# Substitutions in a nanobody directed at a Lactobacillus DUF2922 protein

The target was a DUF2922 domain-containing protein from Lactobacillus, with the sequence: MAKKVLKLNFKNQKDKIKTITIANPKEGLSKEVVQGAMAKIVAAKAFSKEEVELYTSVDSAKYYTTQSDEIFDAE

The starting nanobody, numbered sequentially like the target, was: QVQLQESGGGLVQAGGSLRLSCAASGSIDSMFLMGWYRQAPGKQRELVAAILPGGTKLYANSVKGRFTISRDNAANTVYLQMNSLKPEDTAVYYCNVLGYTYSRSGGDYWGQGTQVTVSS

The two are predicted to dock like this:
Amino acid sequence: MAKKVLKLNFKNQKDKIKTITIANPKEGLSKEVVQGAMAKIVAAKAFSKEEVELYTSVDSAKYYTTQSDEIFDAE
Amino acid sequence: QVQLQESGGGLVQAGGSLRLSCAASGSIDSMFLMGWYRQAPGKQRELVAAILPGGTKLYANSVKGRFTISRDNAANTVYLQMNSLKPEDTAVYYCNVLGYTYSRSGGDYWGQGTQVTVSS
């Protein structure tokens, strides 16, 4: 069964990757929509943890798919 | 065409609570980023809270722990529950939706705003 998530990757104030993961993403997302959403989050400049801004710049957005194929189920 | 209608604003004393609602109507049936912004006089509009598909919620540090964003899928409505209100929360609150489809005229929709006034 395949599981798909959308990962929105940002750089934090210390230049480390911070990721927002969206479960069960819809198909048909355009680059423009994803970029627009991430830009709004960056522009907010309102999200910090322990005095480190979490979302200072956009890094990337990726679909991530994990698949497991059953060989055997004991029951 | 998406139309957003905010409600629930008003005058409240510090420490009080209000619940804002944003009812979406029109042709949009998929919303990617939904959020509440606010703008106080003489200040820039700022993002207060946002909700993404799958239930991820983001809160500005100034409201974290006091405000809760939620969505009622059946009613196509986004809420902002505002507790422990402070005079600094006084602003016009705007609902914003970024739909899944982006066009030249924009997929970015705004409500007309609702005034929240918190007296000390």
């Amino acid at each position: 069964m395949a599981k798909k998530v959308l990962k929105l990757n940002f750089k934090n104030q210390k230049d480390k990757i911070k990721t927002i993961t969206i479960a069960n993403p819809k198909e048909g997302l355009s680059k423009e929509v994803v970029q627009g959403a991430m830009a709004k989050i960056v522009a907010a400049k309102a999200f910090s943890k322990e005095e480190v801004e979490l979302y200072t710049s956009v890094d990337s957005a990726k679909y991530y798919t994990t698949q497991s194929d059953e060989i055997f189920d004991a029951e | 065409q998406v139309q957003l209608q905010e409600s629930g604003g008003g005058l409240v004393q510090a420490g009080g609570s209000l619940r804002l609602s944003c009812a979406a109507s029109g042709s949009i049936d998929s919303m990617f980023l939904m959020g509440w912004y606010r703008q106080a006089p003489g200040k820039q509009r700022e993002l207060v809270a946002a909700i993404l598909p799958g239930g991820t919620k983001l809160y500005a540090n100034s409201v974290k722990g006091r405000f809760t964003i939620s969505r009622d899928n059946a009613a196509n409505t986004v809420y902002l529950q505002m507790n422990s209100l402070k005079p600094e929360d006084t602003a016009v609150y705007y609902c914003n939706v970024l739909g899944y489809t982006y066009s030249r005229s924009g997929g970015d929709y705004w409500g007309q705003g609702t005034q929240v006034t918190v007296s000390s």

All structures and binding outcomes here were computed, and no measured affinity supports them.

1. The substitutions p.Tyr100Asp and p.Gly106Pro in CDR3 gave a predicted gain over the starting design. Tyr100 had rested against target Lys26 and Leu29, whereas Asp100 hydrogen-bonded to target Ser30, including its backbone, and touched Val33. Pro106 met target Glu32, where glycine had made no stable contact, and binder Asp29 formed a salt bridge with target Lys26. Polar anchoring and a stiffer loop may both have helped. This design became the reference.

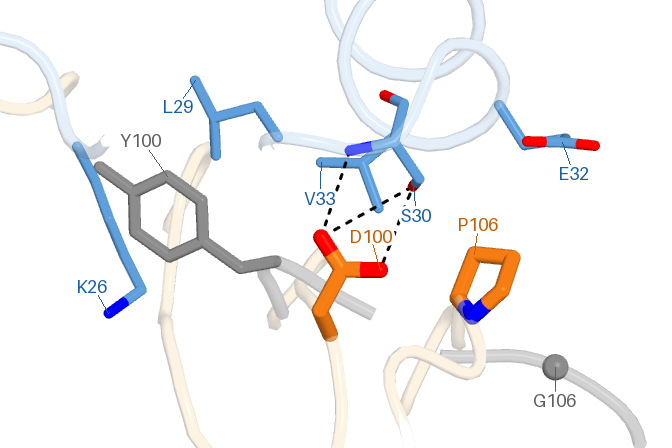
Substitutions p.Tyr100Asp and p.Gly106Pro near target Lys26, Ser30 and Glu32, with old side chains gray, new ones orange and target residues blue. Dashes in these pictures mark polar contacts in a single prediction; only those that persist from model to model count as bonds in the text.

2. A further predicted gain came with p.Ser30Ile in CDR1 and p.Ser105Arg in CDR3, and both were carried forward. Serine had reached only target Lys26, while the larger, nonpolar isoleucine also covered Gly28 and Leu29 of the same loop. Binder position 105 made no lasting contact either way, so the wider coverage seemed the likelier cause.

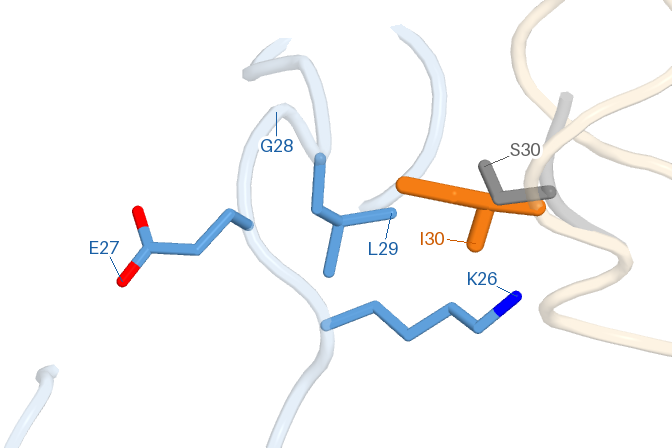
Substitution p.Ser30Ile beside target Lys26, Gly28 and Leu29.

3. The reversions p.Asp100Tyr and p.Pro106Gly produced a large predicted loss. Tyrosine retained the hydrogen bonds to target Ser30, but glycine gave up Glu32, and binder Ile30 slipped off target Gly28 and Leu29. The original pair probably supported the neighbouring contacts less well, and the reference was kept.

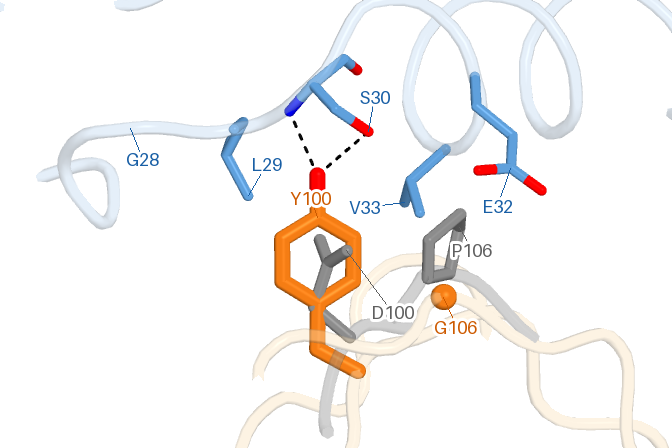
Substitutions p.Asp100Tyr and p.Pro106Gly near target Ser30, Glu32 and Val33.

4. Combining p.Phe32Ile in CDR1 with p.Leu52Phe in CDR2 led to a large predicted loss. Binder Phe32 had spanned target Leu6, Ile22, Leu29, Val33, Val34 and Ala37, of which isoleucine reached only Leu29 and Val33. Phe52 added target Leu8 and Ile41 to leucine's contacts with Ile20 and Ile22. Underfilling the hydrophobic surface between strands and helix at binder position 32 plausibly outweighed this, and neither change was retained.

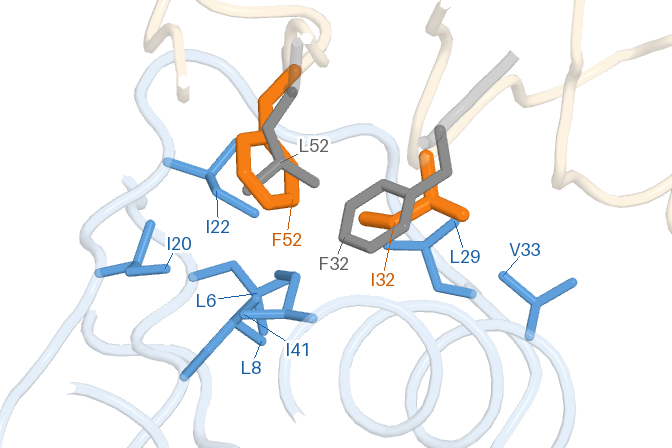
Substitutions p.Phe32Ile and p.Leu52Phe among target Leu6, Leu8, Ile22, Leu29 and Ile41.

5. With p.Pro53Tyr in CDR2 and p.Asp108Ser in CDR3, the design showed a predicted loss and was set aside. Tyrosine kept proline's contact with target Ile22 and extended to Pro25 and Lys26. Serine, short and uncharged, could not replace the salt bridge from Asp108 to target Lys40, which may have cost more than the added packing returned.

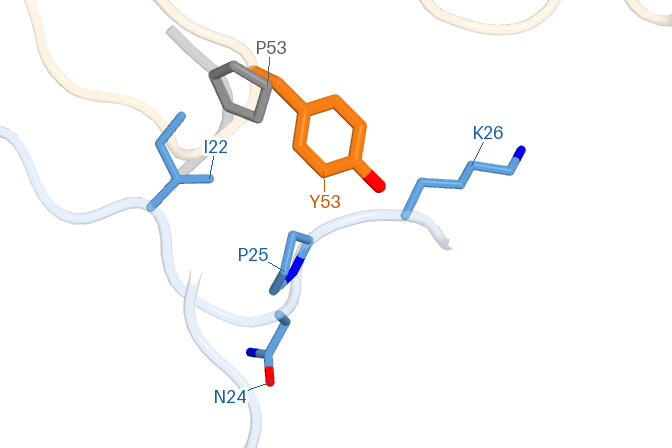
Substitution p.Pro53Tyr beside target Ile22, Pro25 and Lys26.

6. A large predicted loss followed p.Asp29Thr in CDR1 together with p.Leu52Ile, p.Thr56Ile and p.Leu58Tyr in CDR2. Thr29 lacked aspartate's salt bridge and backbone hydrogen bond to target Lys26. Both new isoleucines only grazed the target strand around Ile20, and Tyr58 held target Ile41 and Tyr55 but lost Ile20 and Phe47. With every site weakened, no single cause could be assigned, and the reference stood.

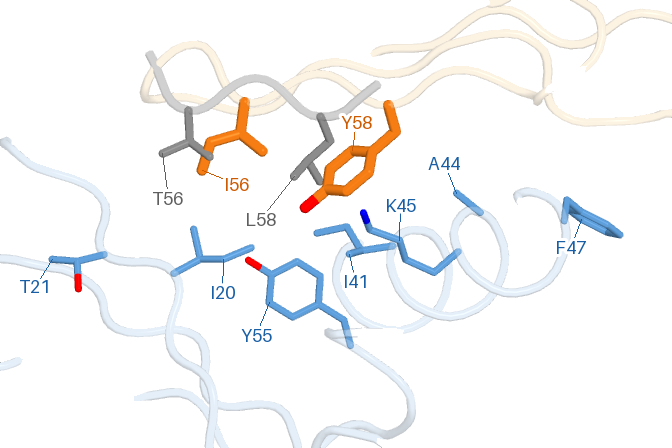
Substitutions p.Leu58Tyr and p.Thr56Ile near target Ile20, Ile41, Phe47 and Tyr55.

7. The substitution p.Leu33Val in CDR1, made with p.Leu98Ile, p.Gly99Tyr and p.Arg104Lys in CDR3, also brought a large predicted loss. Along the target helix, the binder's new Val33 lost Lys40 and its Ile98 lost Gly36. Lys104 did not reproduce arginine's hydrogen bonds to the backbone of target Glu27 and Gly28. Tyr99 added bulk without a firm contact, possibly straining the loop. All were discarded.

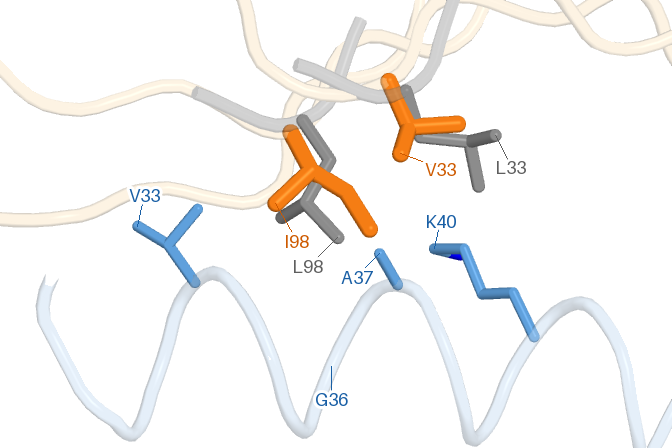
Substitutions p.Leu98Ile and p.Leu33Val against target Val33, Gly36, Ala37 and Lys40.

8. Predicted binding was essentially unchanged by p.Pro53Ser and p.Leu98Val, so the reference remained. Serine loosened the contact with target Ile22, while valine lost Gly36 but still lay on Val33, Ala37 and Lys40. Binder Phe32 and Leu52 both picked up target Leu8, perhaps in compensation. The result suggested that losing Gly36 was not the main problem in step 7.

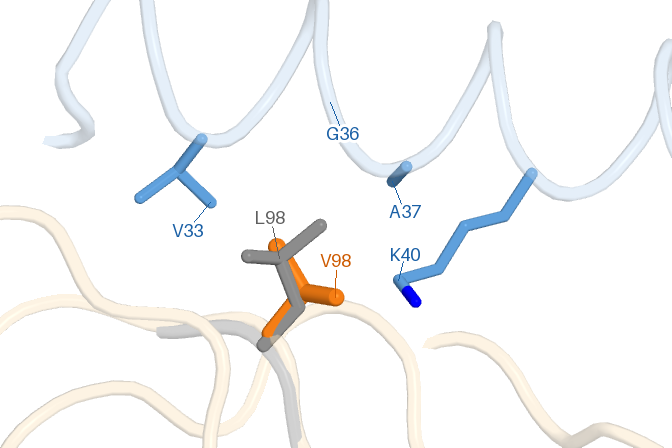
Substitution p.Leu98Val against target Val33, Gly36, Ala37 and Lys40.

9. Together, p.Leu52Phe, p.Pro53Ile, p.Thr101Asp and p.Arg104Gly yielded a predicted gain and defined a new reference. Phe52 again reached beyond target Ile20 and Ile22 to Leu8 and Ile41, this time with binder Phe32 intact. Ile53 exchanged target Ile22 for Lys26, and binder Thr56 hydrogen-bonded to the backbone of target Thr21. Position 101 stayed free of stable contacts, and Gly104 surrendered arginine's hydrogen bonds. Fuller hydrophobic packing by Phe52 was a plausible, though not isolated, explanation.

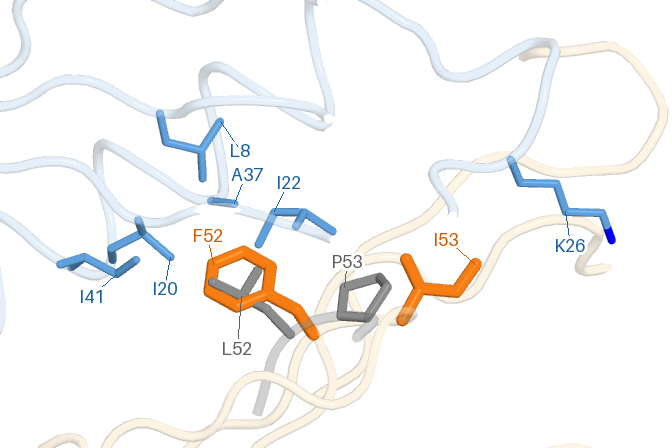
Substitutions p.Leu52Phe and p.Pro53Ile near target Leu8, Ile20, Ile22, Lys26 and Ile41.

10. The set p.Ile30Asp, p.Met31Glu, p.Asp100Tyr and p.Tyr102Arg returned a predicted loss and was not adopted. Asp30 formed a salt bridge with target Lys26, but binder Asp29 lost its own, and isoleucine's coverage of target Gly28 and Leu29 disappeared. Tyr100 kept the bonds to target Ser30, while binder positions 31 and 102 remained unengaged. The new charge apparently just relocated an ion pair at the expense of packing.

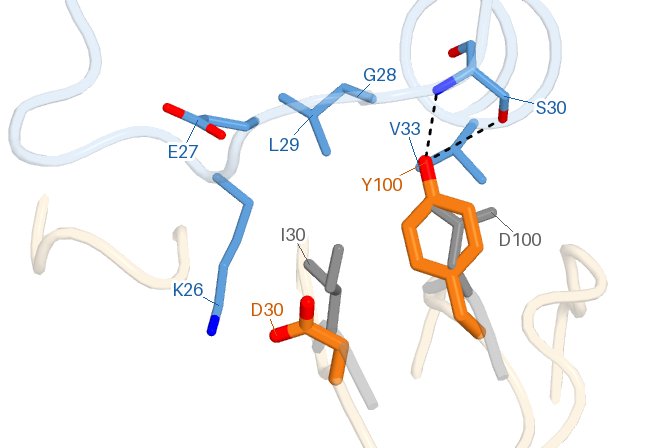
Substitutions p.Asp100Tyr and p.Ile30Asp near target Lys26, Gly28, Leu29 and Ser30.

11. In CDR1, p.Ile30Val and p.Leu33Asn caused a large predicted loss, leaving the reference in place. The shorter valine merely brushed target Lys26 and left Gly28 and Leu29, and polar asparagine abandoned leucine's contact with target Ala37. Binder Phe32 and Phe52 also lost target Leu6 and Leu8, respectively, and Asn96 lost its hydrogen bond to target Lys40. These flanking CDR1 residues may therefore have helped seat the aromatic core.

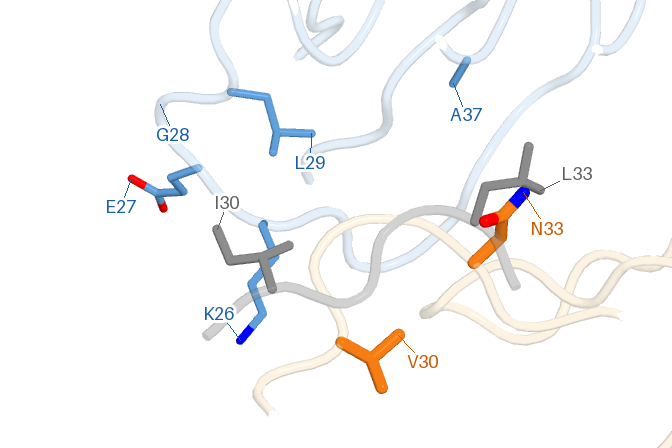
Substitutions p.Ile30Val and p.Leu33Asn near target Lys26, Leu29 and Ala37.

12. The pair p.Pro106Arg and p.Asp108Ser was rejected after a large predicted loss. Arg106 lay against target Glu32 and Val33 but formed no salt bridge, and Ser108 again forfeited the one to target Lys40. Binder Leu98 also left target Val33. The loss exceeded that in step 5, hinting that proline's rigidity mattered too, although the backgrounds differed.

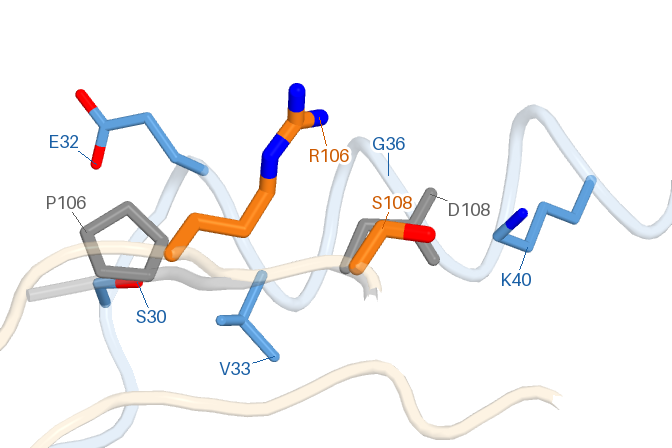
Substitutions p.Pro106Arg and p.Asp108Ser near target Glu32, Val33 and Lys40.

13. Introducing p.Leu33Phe and p.Leu58His resulted in a predicted loss, and neither was kept. Phe33 extended from target Ala37 to Lys40 and Ile41, while His58 retained target Ile20 and Phe47 but traded Ile41 for Tyr55. Binder Asp29 lost its salt bridge to target Lys26. The bulkier ring may have shifted CDR1, or the more polar histidine may have suited its hydrophobic surroundings poorly.

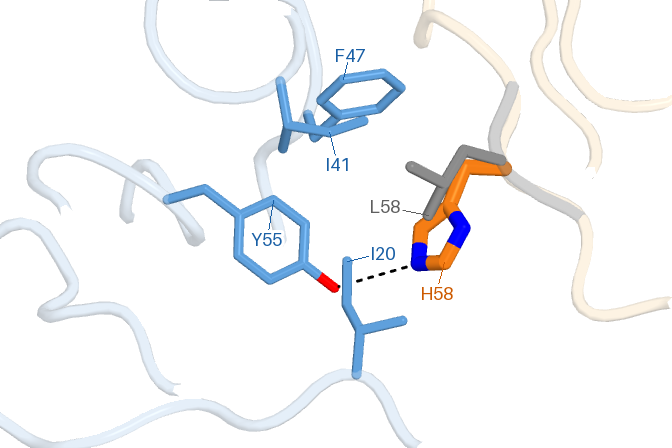
Substitution p.Leu58His among target Ile20, Ile41, Phe47 and Tyr55.

14. The conservative substitutions p.Leu33Ile and p.Asp100Asn made no appreciable predicted difference and did not displace the reference. Isoleucine touched target Ala37 more lightly than leucine had. Asparagine preserved packing on target Ser30 and Val33 and hydrogen-bonded to the backbone of Gly28 and Ser30. A negative charge thus seemed dispensable at binder position 100.

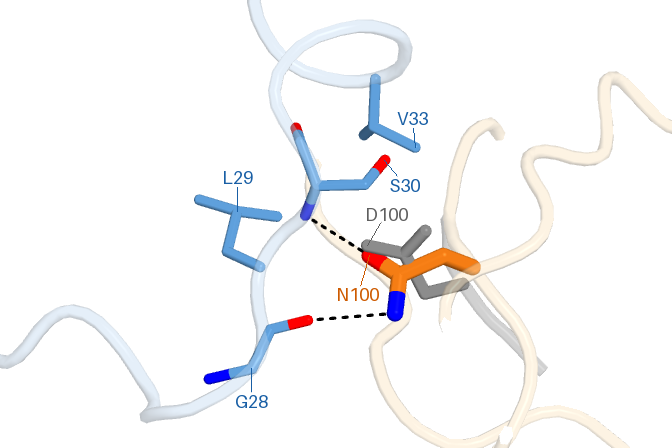
Substitution p.Asp100Asn near target Gly28, Ser30 and Val33.

15. For p.Gly54Ala in CDR2 with p.Asp108Gly, the outcome was a large predicted loss, and both were dropped. The complex could not be modelled reliably, so no new contacts could explain it. In the reference, Gly54 had skirted target Ile22 and Ala23, where a methyl group might not fit, and Asp108 had paired with target Lys40, as glycine cannot.

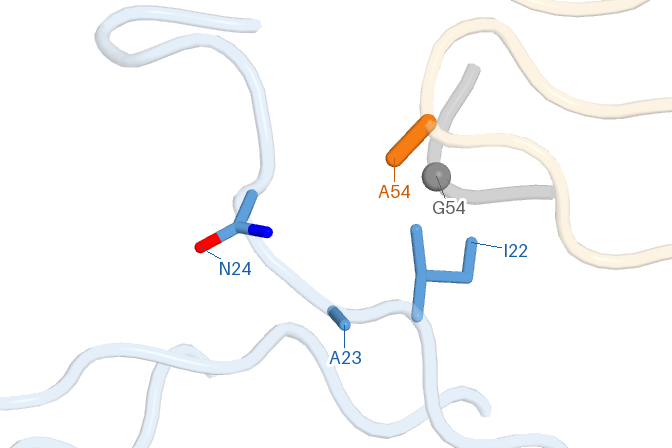
Substitution p.Gly54Ala near target Ile22, Ala23 and Asn24.

16. The CDR1 substitutions p.Asp29Trp and p.Phe32Tyr gave a large predicted loss and were not retained. Tryptophan made no stable contact in place of the salt bridge to target Lys26, which paired with binder Asp100 instead. Tyr32 hydrogen-bonded to that lysine and kept target Leu29 and Val33, but left Leu6, Ile22 and Ala37. Its hydroxyl, costly to bury, probably drew the ring away from the hydrophobic surface.

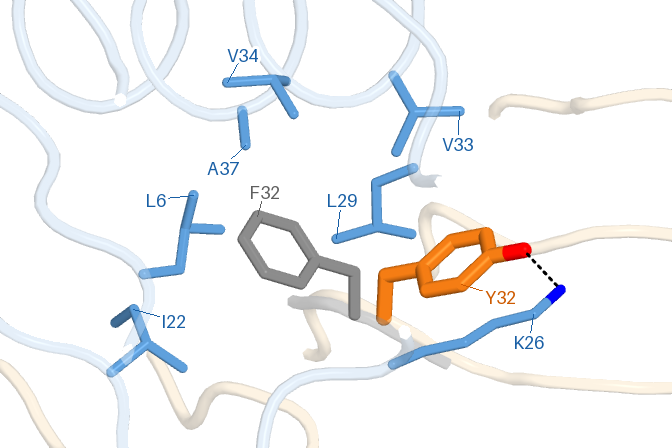
Substitution p.Phe32Tyr among target Leu6, Ile22, Lys26, Leu29 and Ala37.

The best design was that of step 9, which also carried the substitutions of steps 1 and 2. It showed a large predicted gain over the start and a confidently modelled interface. Its sequence was: QVQLQESGGGLVQAGGSLRLSCAASGSIDIMFLMGWYRQAPGKQRELVAAIFIGGTKLYANSVKGRFTISRDNAANTVYLQMNSLKPEDTAVYYCNVLGDDYSGRPGDYWGQGTQVTVSS

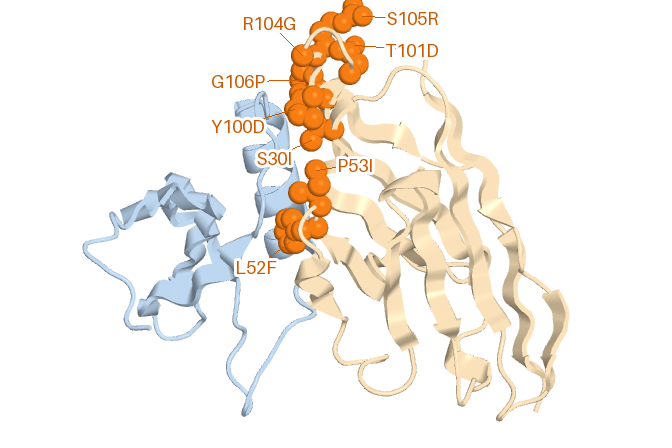
The final complex, with the target pale blue, the binder pale orange and side chains differing from the start as orange spheres.

Although no substitution was tested alone, the predictions favored a hydrophobic core on the target's strands and helix. Binder Phe32 covered target Leu6, Ile22, Leu29, Val33 and Ala37, and Phe52 covered Leu8, Ile20, Ile22 and Ile41. Around them, the favored binder side chains were aliphatic: isoleucine at 30, leucine or isoleucine at 33, leucine at 58, and leucine or valine at 98.

At the rim, the predictions favored aspartates at binder positions 29 and 108 opposite target Lys26 and Lys40, a small hydrogen-bonding residue at 100 facing target Ser30, and proline at 106 against target Glu32. Binder Thr56 and Asn96 supplied further hydrogen bonds, while framework Leu47 and Asn61 held the target segment from Ala44 to Ser48. The changes to avoid, judging from the predicted losses, were removing either rim aspartate, shrinking or hydroxylating binder Phe32, placing smaller or polar residues at 30 and 33, and putting polar rings at 58.